Student: Which surface does this nanobody cover on its target, calmodulin from Hexamita inflata?

Target: MGCSPSKVKPVISTAEIDLTQKDIDEMFKQLDVNGDTSISAAEVHSLVTSFGVTVNLKTIQILIYCADKSGDGTIQKKEMKHLVELILNIEKMQEEFSKAVDSDNENDVKIEEFEHMKNKLGWDIEVPKKNLNRIEFQELIMKYIQD

Starting nanobody: DVQLVESGGGLVQAGGSLRVSCAASGRNLFIDTMGWFRQAPGKEREFVAAIRLGSGSTYYADSVKGRFTISRDSAKNTVYLQMNSLKPEDTAVYYCAARNIPRKKNPVLPEYYQYWGQGTQVTVSS

This is the structural model for those sequences.
């Protein structure tokens, strides 16, 4: 519930995320250019980009949906830790994709490599019937995270 | 993108002091950590100091502890390295670096930093 997907277990544990309240306050200060107590979808996109993660608009909307417990379409300070945890896990999932791709300059993960990766990560998802590129991989995983 | 600009380098006598600064600018910017690395001629780039912008936690290489102090201006994305009791072996190009990701990994390794300045020369004469 609230995008804590049982089928796609987090790659990175909360113990690896170093976020104190002072860190969250600094993040909010750096992102909240208008001095509001909340950040917008545009500022969420800025945060994702700062973490080196390339995502489309649909992924930004899913991130906000998952982190926004108040349901007002914005992210408040109390929701920031959960948002950061989601973003860092997407970053780590992309890293696992990169490890699974054949080292000989391949851009796609093969079906058997995907199956090996999902079993290693403890993911309870269907193996796709085709090789996946990075975008297709992200969309598949976000579908399971959303529900 | 983040742009880092160092300033304040120069020539100083051994035992003297120097303050270098690094200003970060750019759109869509979040910076978790800013730090300093240095590279002397013929040597590998080495860690000097770092500061976490949120918590204020600082880290120092053993070779500079007690002599160098890293600090930040909370109103600006600017960090300072105050270098006291300078020695000829402190002569190097000093590079500012920035890391965006809030992980527990110790900030001493250059590969953890996504953005780098062009460097500023510090020369300590005997």
């Amino acid at each position: 519930m609230g995008c804590s997907p049982s089928k796609v277990k987090p790659v990175i544990s909360t113990a690896e995320i170093d976020l104190t309240q002072k860190d969250i306050d600094e993040m909010f200060k750096q992102l909240d250019v208008n001095g509001d107590t909340s950040i917008s979808a545009a500022e969420v996109h800025s945060l994702v980009t700062s973490f080196g993660v390339t995502v489309n608009l649909k992924t930004i909307q899913i991130l906000i949906y998952c982190a926004d417990k108040s349901g007002d379409g914005t992210i408040q300070k109390k929701e920031m830790k959960h948002l950061v945890e989601l973003i860092l896990n997407i970053e780590k999932m992309q890293e696992e994709f990169s490890k699974a791709v054949d080292s000989d300059n391949e851009n796609d993960v093969k079906i058997e490599e995907f199956e090996h990766m999902k079993n290693k990560l403890g993911w309870d998802i269907e193996v796709p019937k085709k090789n996946l590129n990075r975008i297709e991989f992200q969309e598949l995983i976000m579908k399971y995270i959303q529900d | 993108d983040v742009q880092l600009v160092e300033s304040g380098g120069g020539l100083v006598q051994a035992g003297g002091s120097l303050r270098v600064s690094c200003a970060a600018s750019g759109r869509n910017l979040f910076i978790d950590t800013m730090g300093w690395f240095r590279q002397a001629p013929g040597k590998e780039r080495e860690f000097v100091a770092a500061i976490r912008l949120g918590s204020g936690s600082t880290y120092y290489a053993d070779s500079v502890k007690g002599r160098f102090t890293i600090s930040r201006d909370s109103a600006k994305n600017t960090v300072y390295l105050q270098m006291n009791s300078l020695k000829p072996e402190d002569t190097a190009v000093y590079y500012c670096a920035a890391r965006n990701i809030p992980r527990k990994k110790n900030p001493v390794l250059p590969e953890y930093y996504q953005y780098w300045g062009q460097g500023t020369q510090v020369t300590v004469s005997s």

Tutor: A mostly helical patch, with acidic Asp18, Asp23 and Glu26 beside hydrophobic Leu19, Met27, Leu47 and Phe51. Both chains are numbered sequentially, without antibody conventions. Every structure and outcome here is a computer prediction, not a measurement. Each step edits the template, the best design so far.

Student: In CDR1, binder Asn28 grazes target Ser46 and Ser50. Briefly, what should N28F do to binding?

Tutor: It is expected to diminish binding. The nanobody can no longer be placed reliably, and so slight an original contact doesn't explain why.

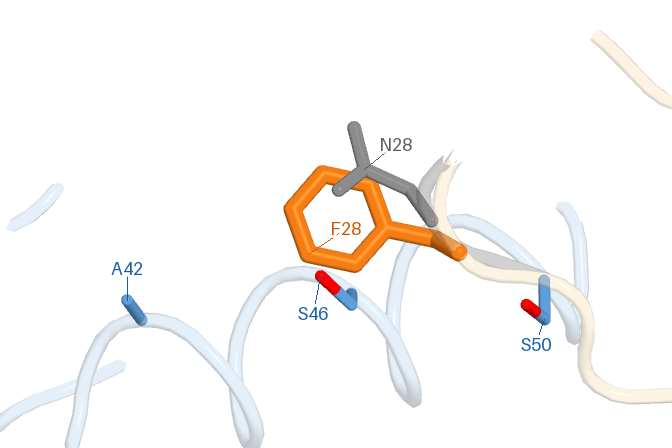
N28F overlaid on the template's pose near target Ser46 and Ser50, with the old side chain gray, the new one orange and target residues blue. Only one of the repeated predictions is pictured each time, with dashes for its possible hydrogen bonds; a bond that most other predictions lack is treated as absent in the text.

Student: In CDR2, binder Gly54 skims target Lys22, Asp23 and Glu26. True or false: G54Y would boost affinity.

Tutor: False; predicted affinity falls, and the pose becomes uncertain. There may be little room for a side chain against this helix.

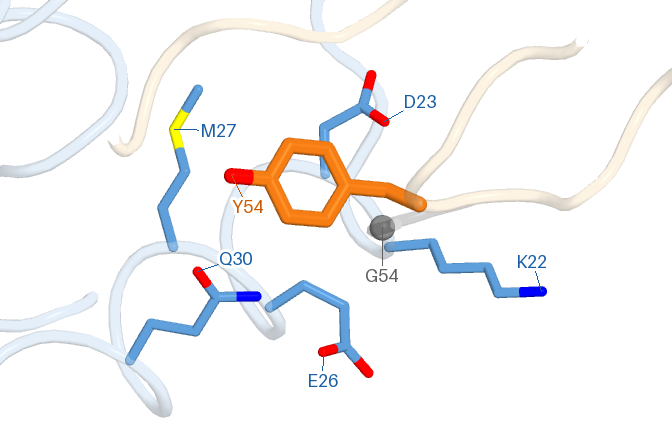
G54Y beside target Lys22, Asp23 and Glu26.

Student: Binder Phe30 rests against target Met27, Gln30, Leu47 and Phe51, its backbone hydrogen-bonded to Ser50. In CDR3, binder Arg103 forms a salt bridge with target Glu91, near the like-charged Lys92. Would F30I/R103Q compromise the hold?

Tutor: Unlikely; the modelled hold stays about level, so the template stands. Ile30 meets target Gln30, Leu31 and Ser50, while Gln103 gives up both the salt bridge and the repulsion. Gains and losses may cancel.

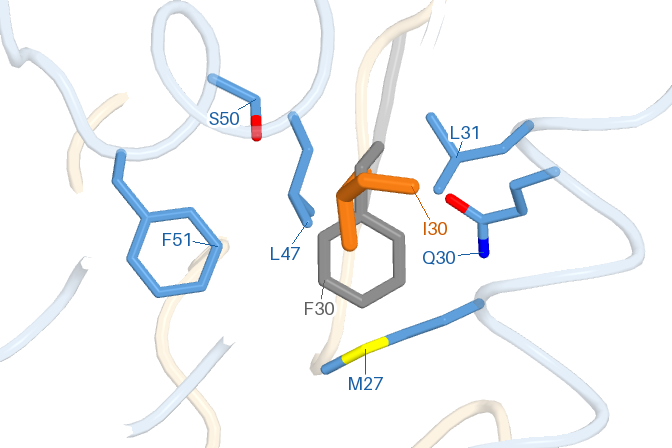
F30I among target Met27, Gln30, Leu31 and Phe51.

Student: Binder Leu29 brushes target Gln30 and Ser50, and Gly54 still skims the helix. What do you expect from L29H/G54R?

Tutor: Weaker predicted binding, with no dependable pose. Arginine might suit the nearby acids, but crowding at 54 would fit both this result and the tyrosine one. The histidine's share is unknown.

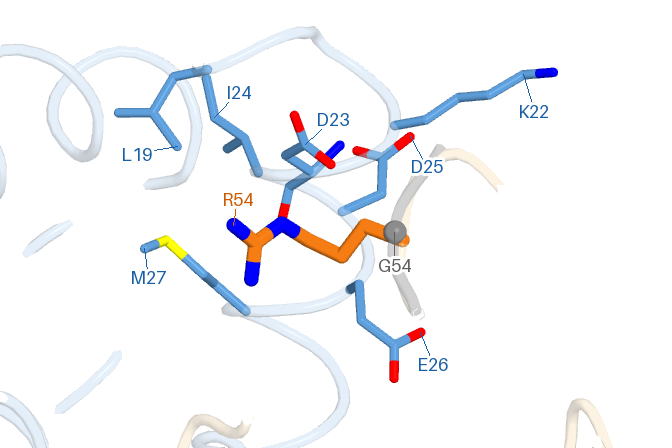
G54R overlaid on the template's pose near target Lys22, Asp23 and Glu26.

Student: Binder Arg52 bridges target Asp18 and Asp23 and bonds to Asp18's backbone, while Phe30 lies on the hydrophobic patch. True or false: F30L/R52F raises affinity.

Tutor: False; computed affinity drops and the placement is unreliable. Phenylalanine cannot replace those salt bridges, a plausible cause, though the leucine could contribute.

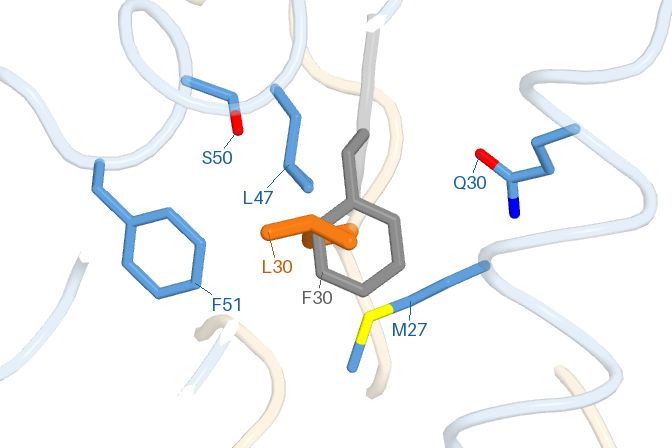
F30L among target Met27, Leu47 and Phe51.

Student: Binder Asn100 leans on target Ser50. Binder Pro102 nestles against target Leu19, Phe51 and Leu88, with a backbone hydrogen bond to Asp18. Would N100H/P102W loosen the grip?

Tutor: Yes, the prediction is a looser grip, without a settled pose. Tryptophan may overfill proline's niche, but the two edits can't be separated.

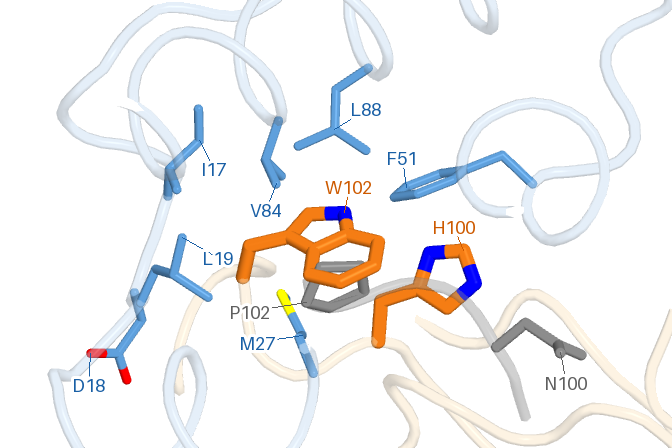
P102W and N100H, with target Asp18, Leu19, Phe51 and Leu88.

Student: Back to binder Phe30, against target Met27, Gln30, Leu47 and Phe51. What is the expected effect of F30Y?

Tutor: A large predicted gain in binding, making this the template. Tyr30 touches target Glu26, Met27, Gln30 and Leu47 and keeps the backbone bond to Ser50. A ring with a polar tip may suit this partly polar spot, though no new hydrogen bond accounts for the gain.

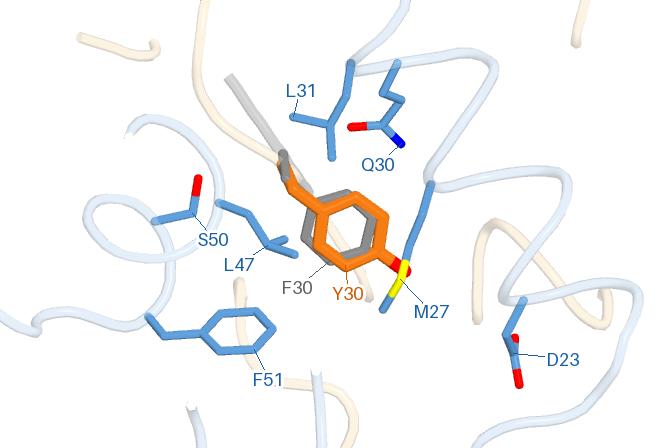
F30Y amid target Met27, Gln30, Leu47 and Ser50.

Student: Binder Asn28 still grazes target Ser46 and Ser50. True or false: with Tyr30 present, N28F boosts affinity.

Tutor: False; modelled affinity declines. Phe28 finds no consistent partner. Binder Asn100 gains a bond to target Ser50's backbone, but Tyr30 loses its own bond to that serine, suggesting the loop shifts.

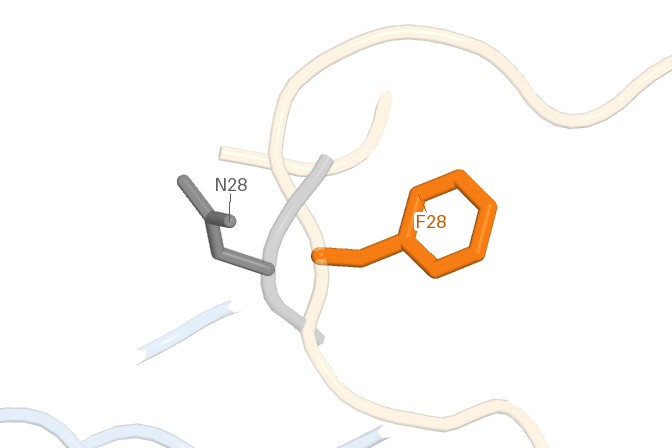
N28F with the old binder overlaid on the new pose, and no target residue near enough to draw.

Student: Binder Leu29 now lies against target Thr49 and Ser50, and Asn100 against Ser50. Would L29H/N100S compromise the hold?

Tutor: Unlikely; the hold is predicted to tighten, and both edits join the template. His29 hydrogen-bonds to target Ser50, while Ser100 bonds to that residue's backbone and touches Phe51. Polar groups may suit this helix end, but neither edit can take the credit yet.

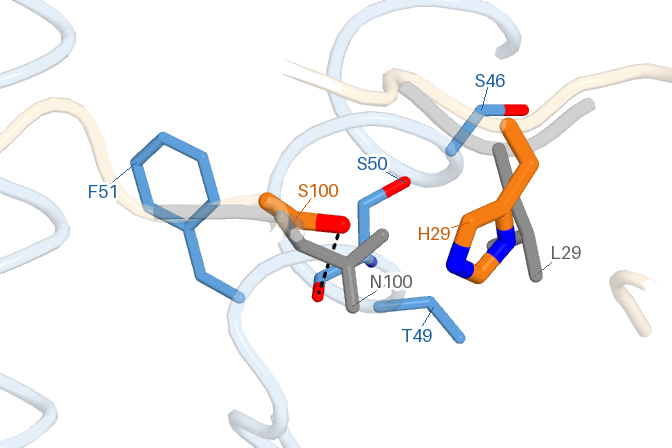
L29H and N100S around target Thr49, Ser50 and Phe51.

Student: Binder Pro102 contacts target Leu19 and Phe51 and bonds to Asp18's backbone. In short, what would P102L do?

Tutor: It is expected to weaken binding. Leu102 keeps those contacts and adds target Met27, but binder Arg52 and Ser100 lose their bonds to the target's backbone. Extra hydrophobic contact apparently doesn't repay disturbing the neighbors.

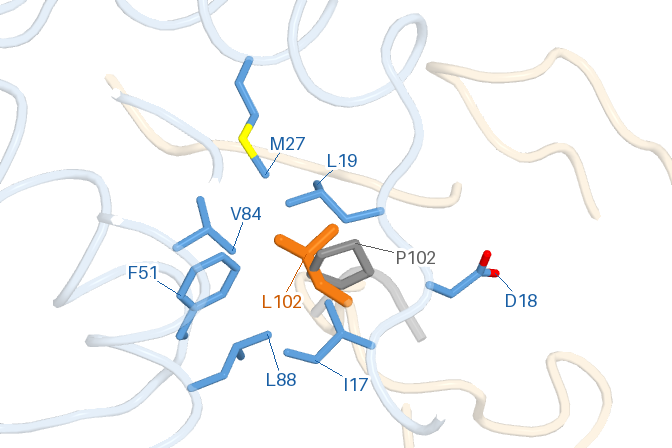
P102L near target Leu19, Met27 and Phe51.

Student: Take that same proline, against target Leu19 and Phe51. True or false: P102A increases affinity.

Tutor: False; predicted affinity goes down. Ala102 makes no lasting contact, and binder Arg52 loses its salt bridge and backbone bond to target Asp18. With both larger and smaller replacements faring worse, proline's rigid ring probably shapes the loop as well as filling the niche.

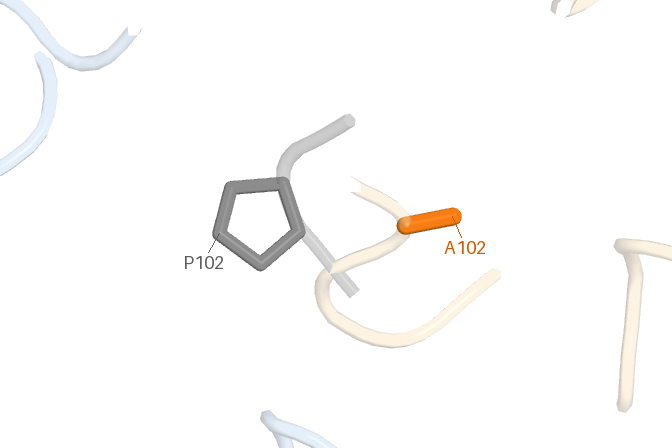
P102A with the old binder overlaid on the new pose, and no target residue within drawing range.

Student: Binder Asp32 sits close to target Asp23, another negative charge. Would D32N undermine the hold?

Tutor: Unlikely; the computed hold strengthens, and this becomes the template. Asn32 only brushes Asp23, so relief from repulsion is the likely reason. Elsewhere, binder Tyr115 gains a bond to target Ser50's backbone, and target Lys29 loses both a bond to binder Ser74 and a like-charge encounter with Arg72.

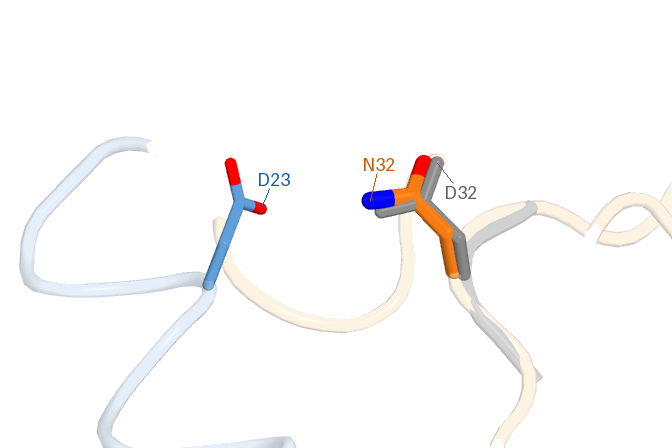
D32N next to target Asp23.

Student: Binder Ser100 rests on target Ser50. What should the reversal S100N do?

Tutor: It is expected to reduce binding. Asn100 bonds to Ser50's backbone and binder Arg103 gains a salt bridge to target Glu95, but binder Tyr115 loses its bond and Tyr30 parts from target Gln30 and Leu31. Serine's advantage may be its small size, since either residue can make that backbone bond.

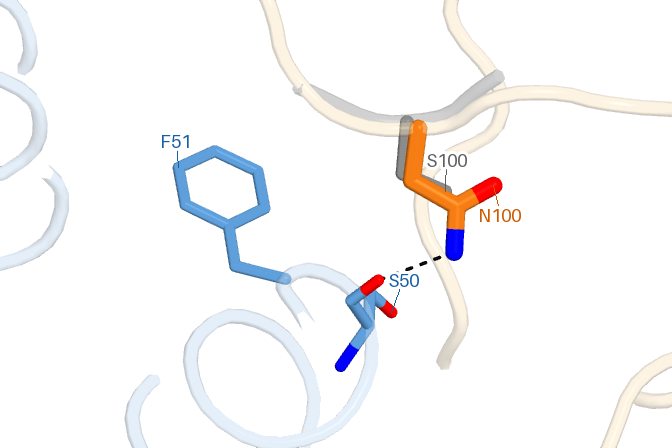
S100N beside target Ser50 and Phe51.

Student: Binder Asn28 now brushes only target Ser46. True or false: N28F lifts affinity on this template.

Tutor: False; modelled affinity stays about level, and Asn28 remains. Phe28 reaches target Val33, and its backbone bonds to Ser46. An edit's cost evidently depends on the surrounding design.

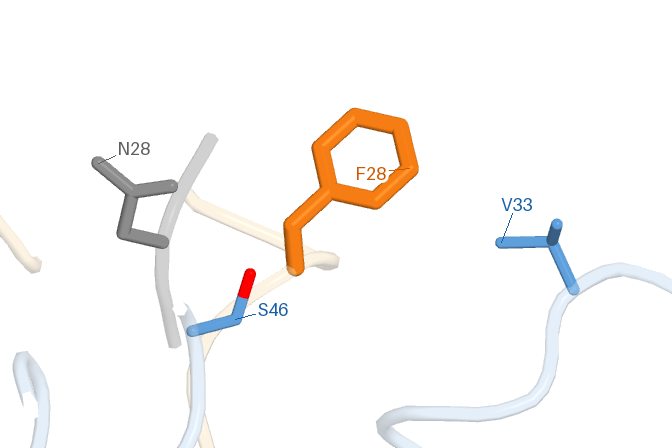
N28F near target Val33 and Ser46, with the old binder overlaid on the new pose.

Student: Binder His29 now just skims target Gln30, Leu31 and Ser50. Would reverting it with H29L compromise the hold?

Tutor: Unlikely; the predicted hold hardly changes, so His29 stays. Leu29 grazes target Glu26 and Gln30, while binder Tyr30 and Arg103 rearrange some contacts. This suggests Ser100 supplied most of the pair's earlier gain.

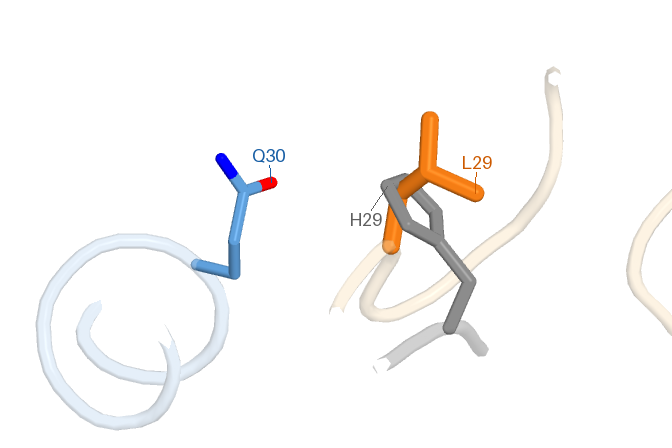
H29L near target Gln30, with the old binder overlaid on the new pose.

Student: Binder Arg52 pairs with target Asp18 and Asp23 and bonds to Asp18's backbone. What is the expected effect of R52E?

Tutor: Diminished binding is predicted. Glu52 loses those interactions and puts a negative charge beside Asp18, probably turning attraction into repulsion.

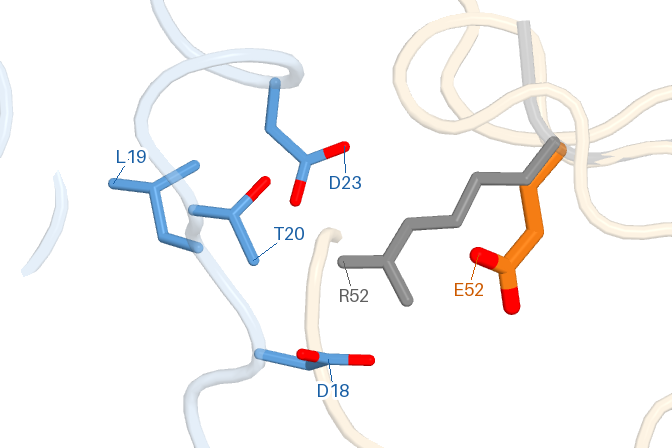
R52E facing target Asp18 and Asp23.

Student: Which design comes out best overall?

Tutor: The one carrying L29H/F30Y/D32N/N100S. Its predicted binding is far better than the start's, though the modelled interface is only moderately certain.

Final nanobody: DVQLVESGGGLVQAGGSLRVSCAASGRNHYINTMGWFRQAPGKEREFVAAIRLGSGSTYYADSVKGRFTISRDSAKNTVYLQMNSLKPEDTAVYYCAARSIPRKKNPVLPEYYQYWGQGTQVTVSS

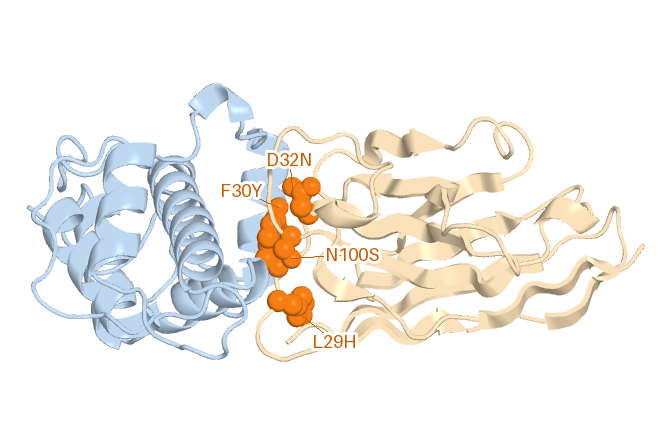
The whole final complex, with the target pale blue, the binder pale orange and the changed side chains as orange spheres.

Student: So what does this target want from a binder?

Tutor: The predictions favor tyrosine at binder position 30, spanning target Met27, Gln30, Leu31, Leu47 and Phe51, and proline at 102, against Leu19, Phe51 and Leu88. They favor arginine at 52 for target Asp18 and Asp23, neutral asparagine at 32, small serine at 100 and glycine at 54.

Supporting contacts, never tested individually, include binder Leu53 and Arg72 with target Glu26, Ile101 with Phe51, Arg103 with Glu91, Lys104 along Glu16 to Asp18, and Tyr115 with Ser50. Binder position 29 accepts histidine or leucine.

The predictions argue against negative charge facing the target's two aspartates, bulk at binder position 54 and replacing Pro102. Phenylalanine at 28 is neutral at best.